# Building a minibinder for an immunity 53 family protein

A lone tryptophan stands out in the target patch studied here: a broad aromatic surface in a neighbourhood crowded with charge. The target is an immunity 53 family protein from unclassified Bradyrhizobium, and the sequence shown may be one domain of it.

Target sequence: MPRLDPLIELQAWYAAQGNGCWEHQYGVKIDTIDNPGWSLKIDLYETDLSGRLFEDVDAGDQDGRDWYICRVRDYKFESFCGPALLSDVISVFLDWAEFRASA

The binder is a 67-residue minibinder made of short helices.

Starting binder: SEKERSAEEFLSLMEEALREGKNYEAYRLIFKYQSDFELGFSDEEMDELLQELGFRSVEDLYAYLAR

A model of the two together, with the target as the first chain:
């Protein structure tokens, strides 16, 4: 099935983690970074993704703006990417998590 | 040793990336040099390497890069 809007699906994933406890200490952080674009950090501790293996991603044009890197380490999904690639790294996360919002 | 050679290579490349203002390369180098199962730097080892460049930790470097 084609993925819906990655942001909408990330919102659904985040909502699914909330149990009155997790969301008071953990969450999702999206921030801009000064040239190269975006950081995306997602806490995995006490989710069903804790300990799930992730194959590191290092892709795109190293000299341009179309690059991204992703890893899972210390119970966090961490990504940095170029300015146009935020939805792409969100999709990397959601595909790895095998998460689809109910449509 | 391979680990010592890897550390020297990391420091050289990171110093160059910072000197040239190539922030994306700095982030990429952190991920790359921590990724190898046997030769990858632990968080403590990476913090120690970055202290040789004047940063207190990886988080200190990230704050510098995000400014």
């Amino acid at each position: 099935m084609p993925r819906l809007d990655p942001l909408i699906e990330l919102q659904a994933w985040y909502a699914a983690q909330g149990n009155g406890c997790w969301e008071h200490q953990y969450g999702v952080k999206i921030d801009t970074i000064d040239n190269p674009g975006w950081s995306l950090k997602i806490d995995l501790y006490e989710t069903d993704l804790s300990g799930r293996l992730f194959e590191d991603v290092d892709a795109g044009d190293q000299d341009g703006r179309d690059w991204y890197i992703c890893r899972v380490r210390d119970y966090k999904f961490e990504s940095f990417c170029g300015p146009a690639l935020l939805s792409d790294v969100i999709s990397v996360f959601l595909d790895w998590a095998e998460f689809r919002a109910s449509a | 040793s391979e680990k010592e050679r890897s550390a020297e290579e990391f420091l050289s490349l990171m110093e160059e990336a910072l000197r040239e203002g190539k922030n994306y390369e700095a982030y990429r180098l952190i991920f790359k040099y921590q990724s190898d199962f046997e030769l990858g730097f632990s968080d403590e080892e990476m913090d120690e390497l970055l202290q040789e460049l004047g940063f207190r930790s990886v988080e200190d470097l990230y704050a510098y890069l995000a400014r």

The tryptophan is the target's Trp67. Around it lie greasy Ile33, Ile69 and Phe80, acidic Asp56, Asp58, Asp74 and Glu78, and basic Arg71 and Arg73. A binder here has to satisfy both characters at once.

Each step tests a replacement on the baseline, the best design so far. Structures and outcomes alike are computed; nothing here has been measured in a laboratory.

## Tyr27→Val

Problem: Tyr27 sits on the binder's helix 2. The starting design has no trustworthy modelled pose, so its contacts are unknown. Does Tyr27→Val give better affinity for the target than the baseline has?

Solution: No, about equal predicted affinity, and the baseline stays. Val27 has no reliable pose either, so the contacts cannot say why an aromatic ring and a small aliphatic group come out level here.

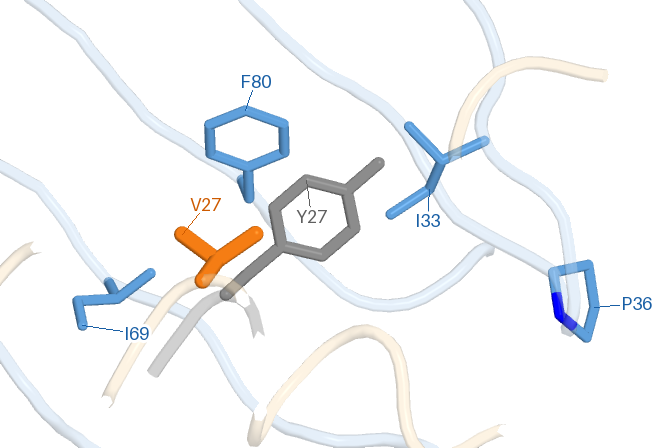
Tyr27→Val in close-up, with the old side chain gray, the new one orange and the target's Ile33, Pro36, Ile69 and Phe80 blue. Dashes in these pictures mark polar contacts in a single prediction; the description keeps to bonds found in a majority of the models.

## Leu65→Tyr

Problem: Leu65 is on helix 4, near the binder's C-terminus, and its contacts are equally uncertain. Is swapping this greasy side chain for a large aromatic one harmful or helpful?

Solution: Harmful, according to the prediction, so the baseline is kept. Tyr65 brings no dependable pose, and the cause stays open.

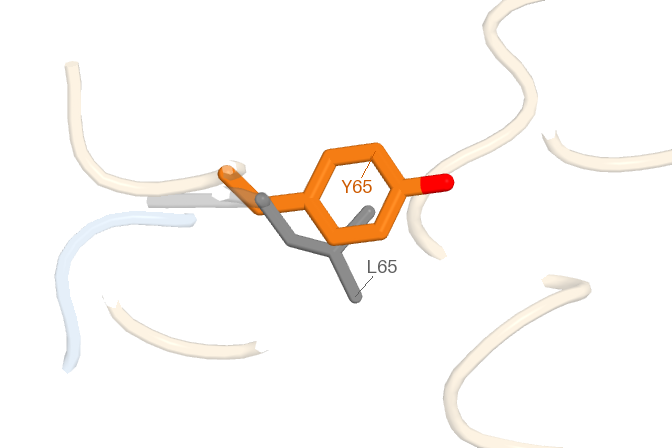
Leu65→Tyr, with the old binder laid onto the new pose and no target residue close enough to draw.

## Leu65→Thr

Problem: The same leucine can instead become small and polar. Relative to the baseline, is the Leu65→Thr variant a tighter or a looser binder?

Solution: Tighter, by prediction, and it becomes the new baseline. Thr65 now forms a backbone-to-backbone hydrogen bond with the target's Asp34. Since that bond does not use the side chain, threonine's help is probably indirect: a small polar group may simply sit more easily here than leucine or tyrosine.

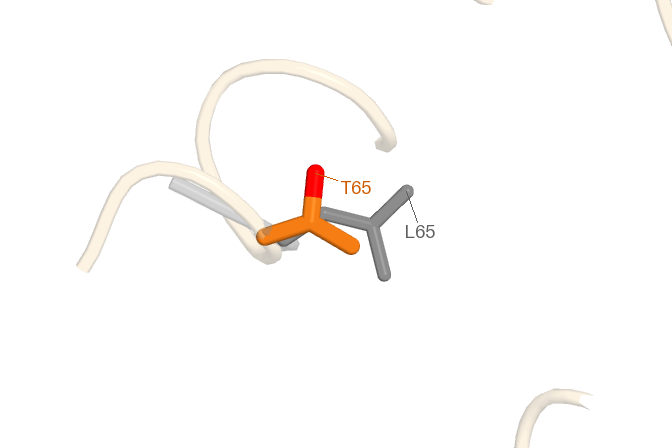
Leu65→Thr in close-up, with no target residue near enough to draw.

## Ser35→Asp

Problem: On helix 2, Ser35 only grazes the target's Asp56. Is predicted binding lower or higher after Ser35→Asp?

Solution: Lower, by a large margin, so Ser35 stays. The variant has no pose worth reading. Placing a negative charge near Asp56 is a plausible cost, but the model shows no contacts that could confirm it.

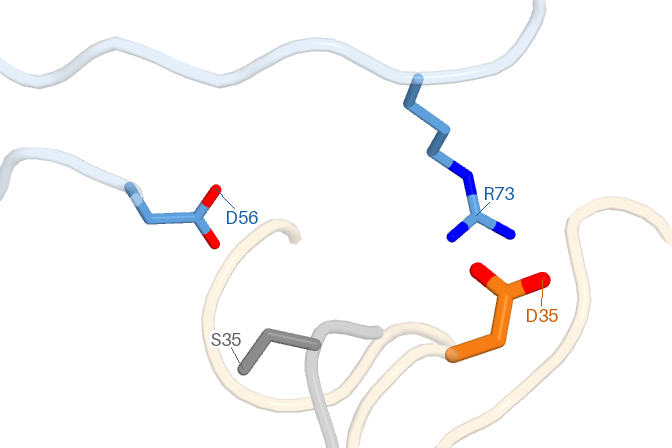
Ser35→Asp, the variant laid onto the earlier design's pose, with the target's Asp56 and Arg73.

## Glu44→Ser

Problem: Glu44, on helix 3, makes no lasting contact with the target. Should Glu44→Ser be considered a gain-of-binding variant?

Solution: No, it is predicted to lose binding heavily, and the baseline is unchanged. The serine variant lacks a reliable pose, and the old residue had no contact to lose, so the interface does not explain the drop.

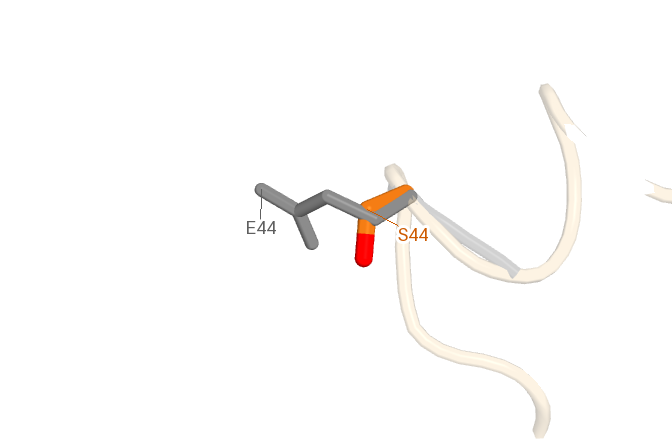
Glu44→Ser, the variant laid onto the earlier design's pose, with no target residue close enough to draw.

## Phe31→Gln

Problem: Phe31, on helix 2, nestles against the target's Ile69, Cys70, Arg71, Glu78 and Phe80. Does Phe31→Gln give the binder better affinity than the baseline has?

Solution: No, much poorer affinity is predicted, and Phe31 remains. No convincing pose survives. The likely reason is that polar glutamine cannot replace the greasy aromatic surface that phenylalanine offers Ile69 and Phe80.

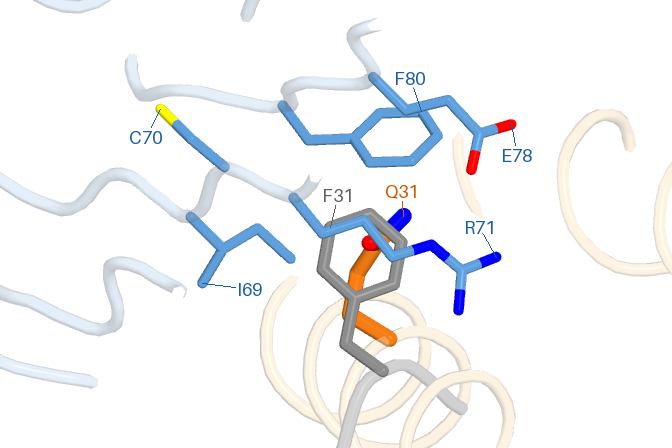
Phe31→Gln, the variant laid onto the earlier design's pose, with the target's Ile69, Cys70, Arg71, Glu78 and Phe80.

## Arg28→Tyr / Gln34→Ala

Problem: Two helix 2 residues change together. Arg28 lies against the target's Asp58 and forms a salt bridge with it. Gln34 hydrogen-bonds to Arg71, rests on Arg73 and reaches Arg73 through its backbone as well. Is the pair harmful or helpful?

Solution: Harmful, and strongly so in the prediction; neither replacement is kept. The variant has no dependable pose. Tyrosine lacks arginine's positive charge and alanine lacks glutamine's polar group, so both may contribute, but this step cannot separate them.

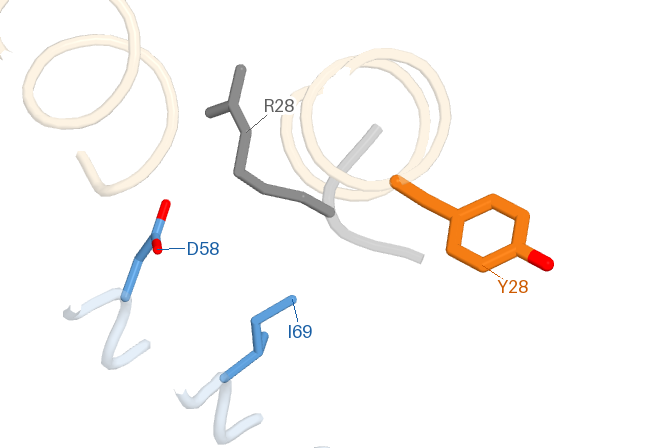
Arg28→Tyr in close-up, with the target's Asp58 and Ile69.

## Tyr62→Phe

Problem: Tyr62, on helix 4, stacks against the target's Phe80. Relative to the baseline, is the Tyr62→Phe variant tighter or looser?

Solution: Looser, the model predicts, so Tyr62 stays. The replacement removes only a hydroxyl group, which hints that this group matters. The baseline shows no hydrogen bond from it, however, and the variant has no clear pose, so that remains a guess.

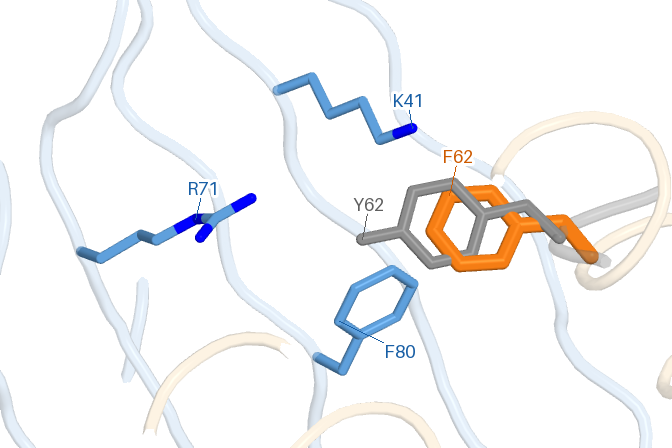
Tyr62→Phe, the variant laid onto the earlier design's pose, with the target's Lys41, Arg71 and Phe80.

## Ala26→Ile / Ser35→Asp

Problem: Ser35→Asp returns, now paired with Ala26→Ile on the same helix. Ala26 has no lasting target contact, and Ser35 still just brushes Asp56. Is predicted binding lower or higher with both replacements?

Solution: Higher, by a large margin, and the pair becomes the new baseline. Asp35 forms salt bridges with the target's Arg71 and Arg73, which may outweigh its closeness to like-charged Asp56. Tyr24 now touches Asp58, Tyr27 meets Trp67, and Arg28 trades Asp58 for Ile69. Ile26 itself touches nothing steadily. Yet Asp35 alone fared far worse on this same baseline, so the gain depends on the combination; Ile26 alone is untested.

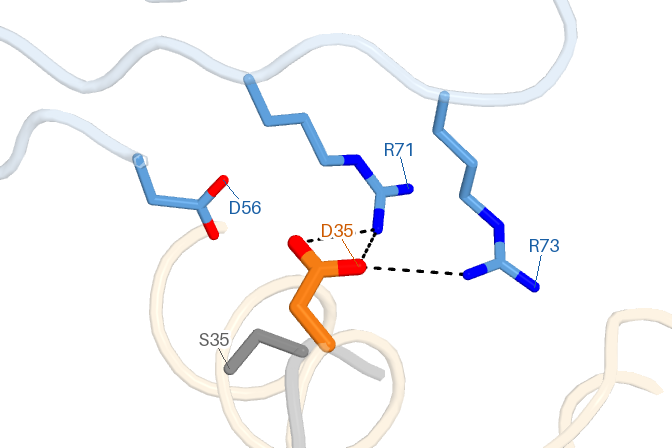
Ser35→Asp in close-up, with the target's Asp56, Arg71 and Arg73.

## Arg28→Ile

Problem: Arg28 now lies along the target's Ile69. Should Arg28→Ile, a greasy partner for a greasy residue, be considered a gain-of-binding variant?

Solution: No, a large loss of binding is predicted, and Arg28 stays. Ile28 ends up against Asp58 instead, probably a poor match for an uncharged, greasy side chain. Tyr24 and Tyr27 pick up contact with Ile69, but the backbone of Asn23 loses its hydrogen bond to the target's Asn35.

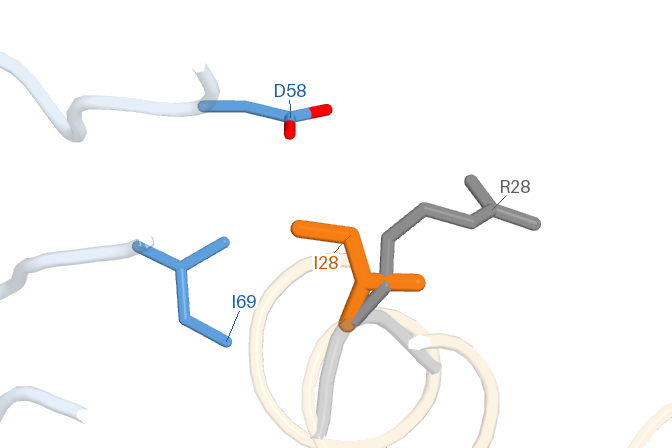
Arg28→Ile in close-up, with the target's Asp58 and Ile69.

## Asp43→Asn

Problem: Asp43, on helix 3, forms a salt bridge with the target's Arg73 but also sits near the like-charged Asp74. Does Asp43→Asn give better affinity than the baseline has?

Solution: Yes, better predicted affinity, and Asn43 joins the baseline. It hydrogen-bonds to both Arg73 and Asp74. Neutral asparagine probably helps by removing the repulsion from Asp74 while keeping a polar link to Arg73.

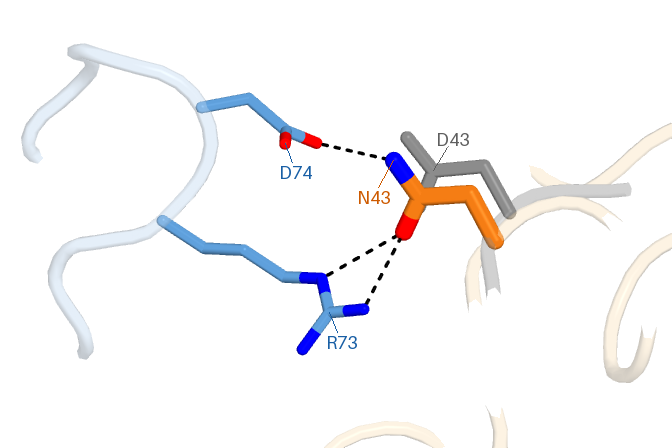
Asp43→Asn in close-up, with the target's Arg73 and Asp74.

## Tyr27→Ile

Problem: Tyr27 now has a defined place, against the target's Ile33, Trp67 and Phe80. Is Tyr27→Ile harmful or helpful?

Solution: Harmful, with a large predicted loss; Tyr27 is retained. Ile27 keeps only Phe80, probably because it is smaller and has no ring. Other contacts go too: Asn23's backbone bond to Asn35, Asp35's contact with Asp56, and a hydrogen bond from Tyr62 to Glu78.

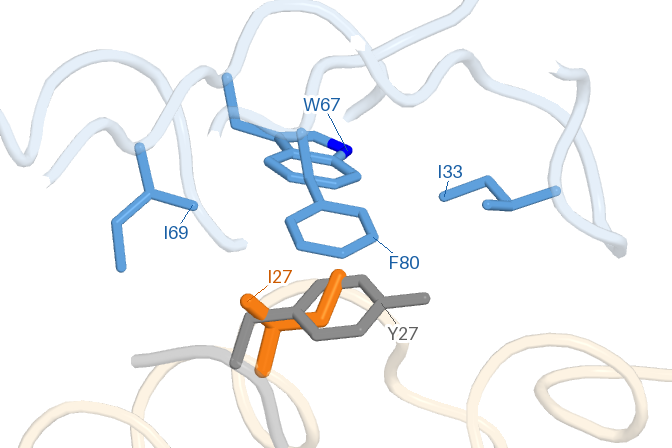
Tyr27→Ile in close-up, with the target's Ile33, Trp67, Ile69 and Phe80.

## Arg56→Lys

Problem: Arg56 lies in a binder loop without lasting target contact. Relative to the baseline, is the Arg56→Lys variant tighter or looser?

Solution: Neither; predicted affinity matches the baseline, which stays as it was. Lys56 has no steady contact either, and the positive charge is preserved, so little of consequence seems to change.

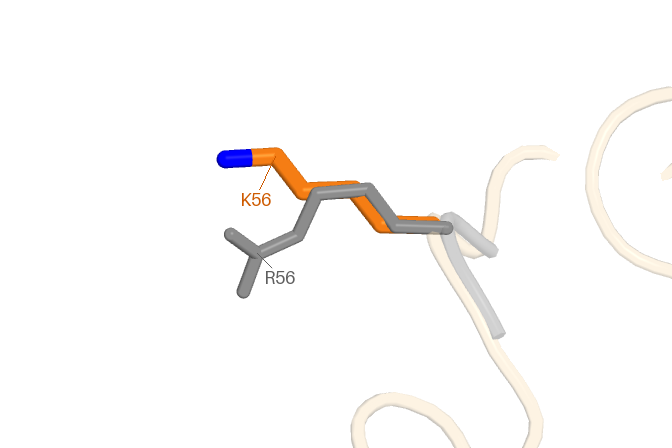
Arg56→Lys in close-up, with no target residue near enough to draw.

## Tyr24→Thr

Problem: Tyr24, on helix 2, hydrogen-bonds to the target's Asp58 and lies against Asp58, Gln62 and Trp67. Is predicted binding lower or higher after Tyr24→Thr?

Solution: Much lower, so Tyr24 stays. Thr24 still touches Gln62 and Trp67 and hydrogen-bonds to Asn35 through both side chain and backbone, while Arg28 regains its salt bridge with Asp58. Asn23's backbone bond to Asn35 disappears. These new polar links apparently do not make up for the tyrosine's larger aromatic surface.

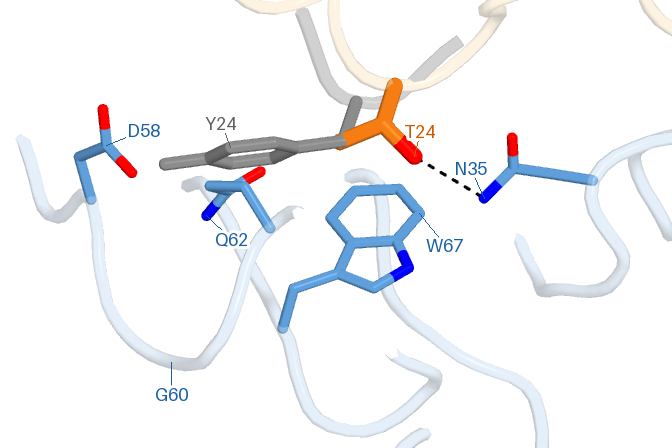
Tyr24→Thr in close-up, with the target's Asn35, Asp58, Gly60, Gln62 and Trp67.

## Thr65→His

Problem: Thr65 holds its backbone-to-backbone hydrogen bond with the target's Asp34. Should Thr65→His be considered a gain-of-binding variant?

Solution: No, it is predicted to lose binding by a wide margin, and Thr65 remains. His65 leans on Asp34 but gives up the backbone bond. Asn23 also loses its bond to Asp34's backbone, keeping only a side-chain link to Asn35, and Asp35 leaves Asp56. Histidine's greater bulk is a likely culprit.

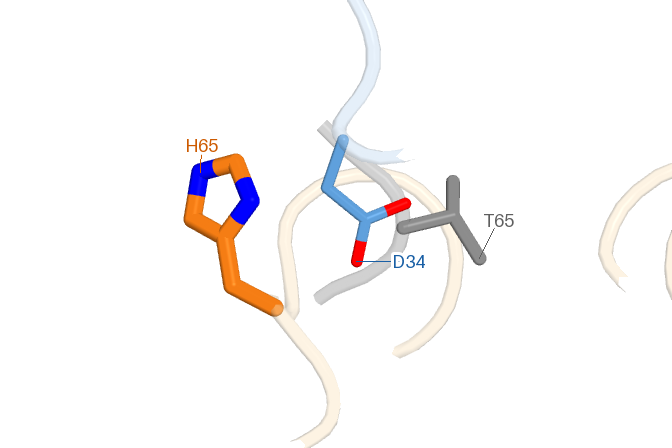
Thr65→His, with the old binder laid onto the new pose and the target's Asp34.

## Arg67→Lys

Problem: Arg67, the binder's last residue, makes only glancing contact with the target's Asp34. Does Arg67→Lys give better affinity than the baseline has?

Solution: No, about equal affinity is predicted, and the baseline stands. Lys67 makes the same glancing contact and keeps the positive charge, which probably explains the tie.

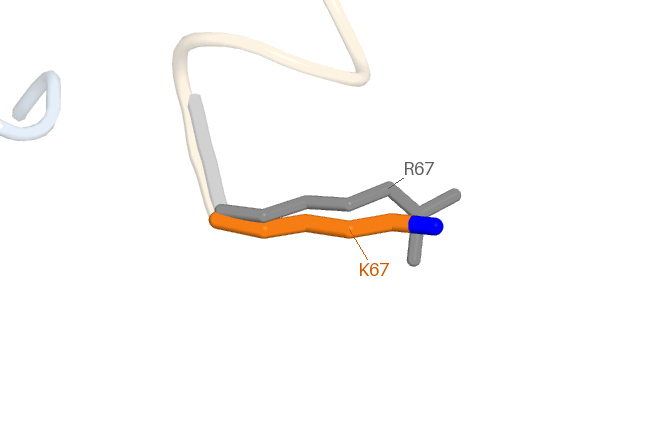
Arg67→Lys in close-up, with no target residue near enough to draw.

## Tyr27→Leu

Problem: Tyr27 still covers the target's Ile33, Trp67 and Phe80. Is Tyr27→Leu harmful or helpful?

Solution: Harmful, again with a large predicted loss, and the baseline is kept. Leu27 reaches only Phe80; without a ring, it probably cannot cover the same surface. Arg28 regains its salt bridge with Asp58 and Gln34's backbone bonds to Arg73, but Asn23's backbone bond to Asn35 is lost, as are the contacts of Tyr24 with Asp58 and Asp35 with Asp56.

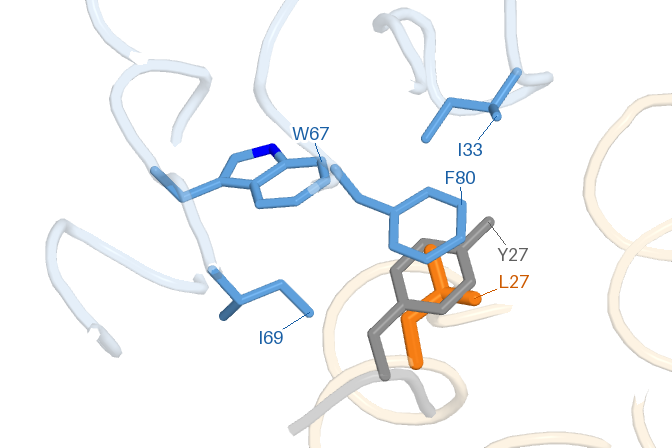
Tyr27→Leu in close-up, with the target's Ile33, Trp67, Ile69 and Phe80.

## The final design

The overall best is the baseline that took in Asp43→Asn. It carries Ala26→Ile, Ser35→Asp, Asp43→Asn and Leu65→Thr, and is predicted to bind far better than the starting design, with a confident modelled interface.

Final binder: SEKERSAEEFLSLMEEALREGKNYEIYRLIFKYQDDFELGFSNEEMDELLQELGFRSVEDLYAYTAR

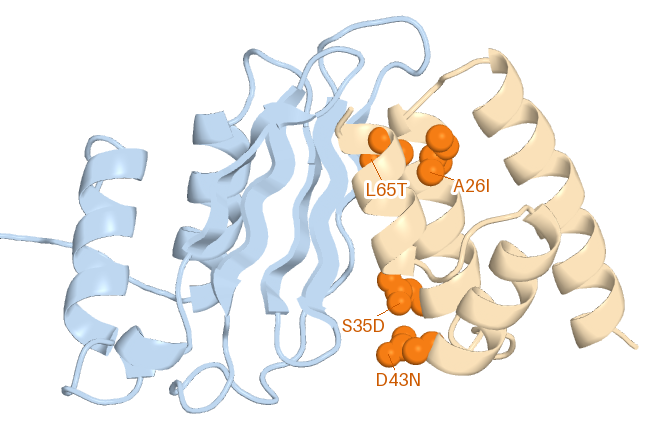
The whole final complex, with the target pale blue, the binder pale orange and the side chains that differ from the start as orange spheres.

## What this target wants from a binder

The predictions favor a helix 2 that carries most of the interface. Positions 24 and 27 want tyrosine, whose rings cover Trp67 and its neighbours; small or aliphatic side chains there cost a great deal once the pose is defined. Position 31 favors phenylalanine over polar glutamine against Ile69 and Phe80. Position 28 favors arginine, though its salt bridge with Asp58 does not rescue a design that has lost a tyrosine.

Charge needs placing with care. Asp35 can pair with Arg71 and Arg73, but it is favored only alongside Ile26. At position 43, neutral asparagine suits a spot shared by Arg73 and Asp74 better than aspartate does. Gln34 has useful polar contacts, though it was tested only together with Arg28.

On helix 4, position 65 favors small threonine over leucine, tyrosine or histidine, and position 62 favors tyrosine over phenylalanine. Arginine and lysine look interchangeable at positions 56 and 67. Lack of contact is no guarantee of freedom, however: Glu44 touches nothing steadily, yet replacing it with serine is predicted to be costly.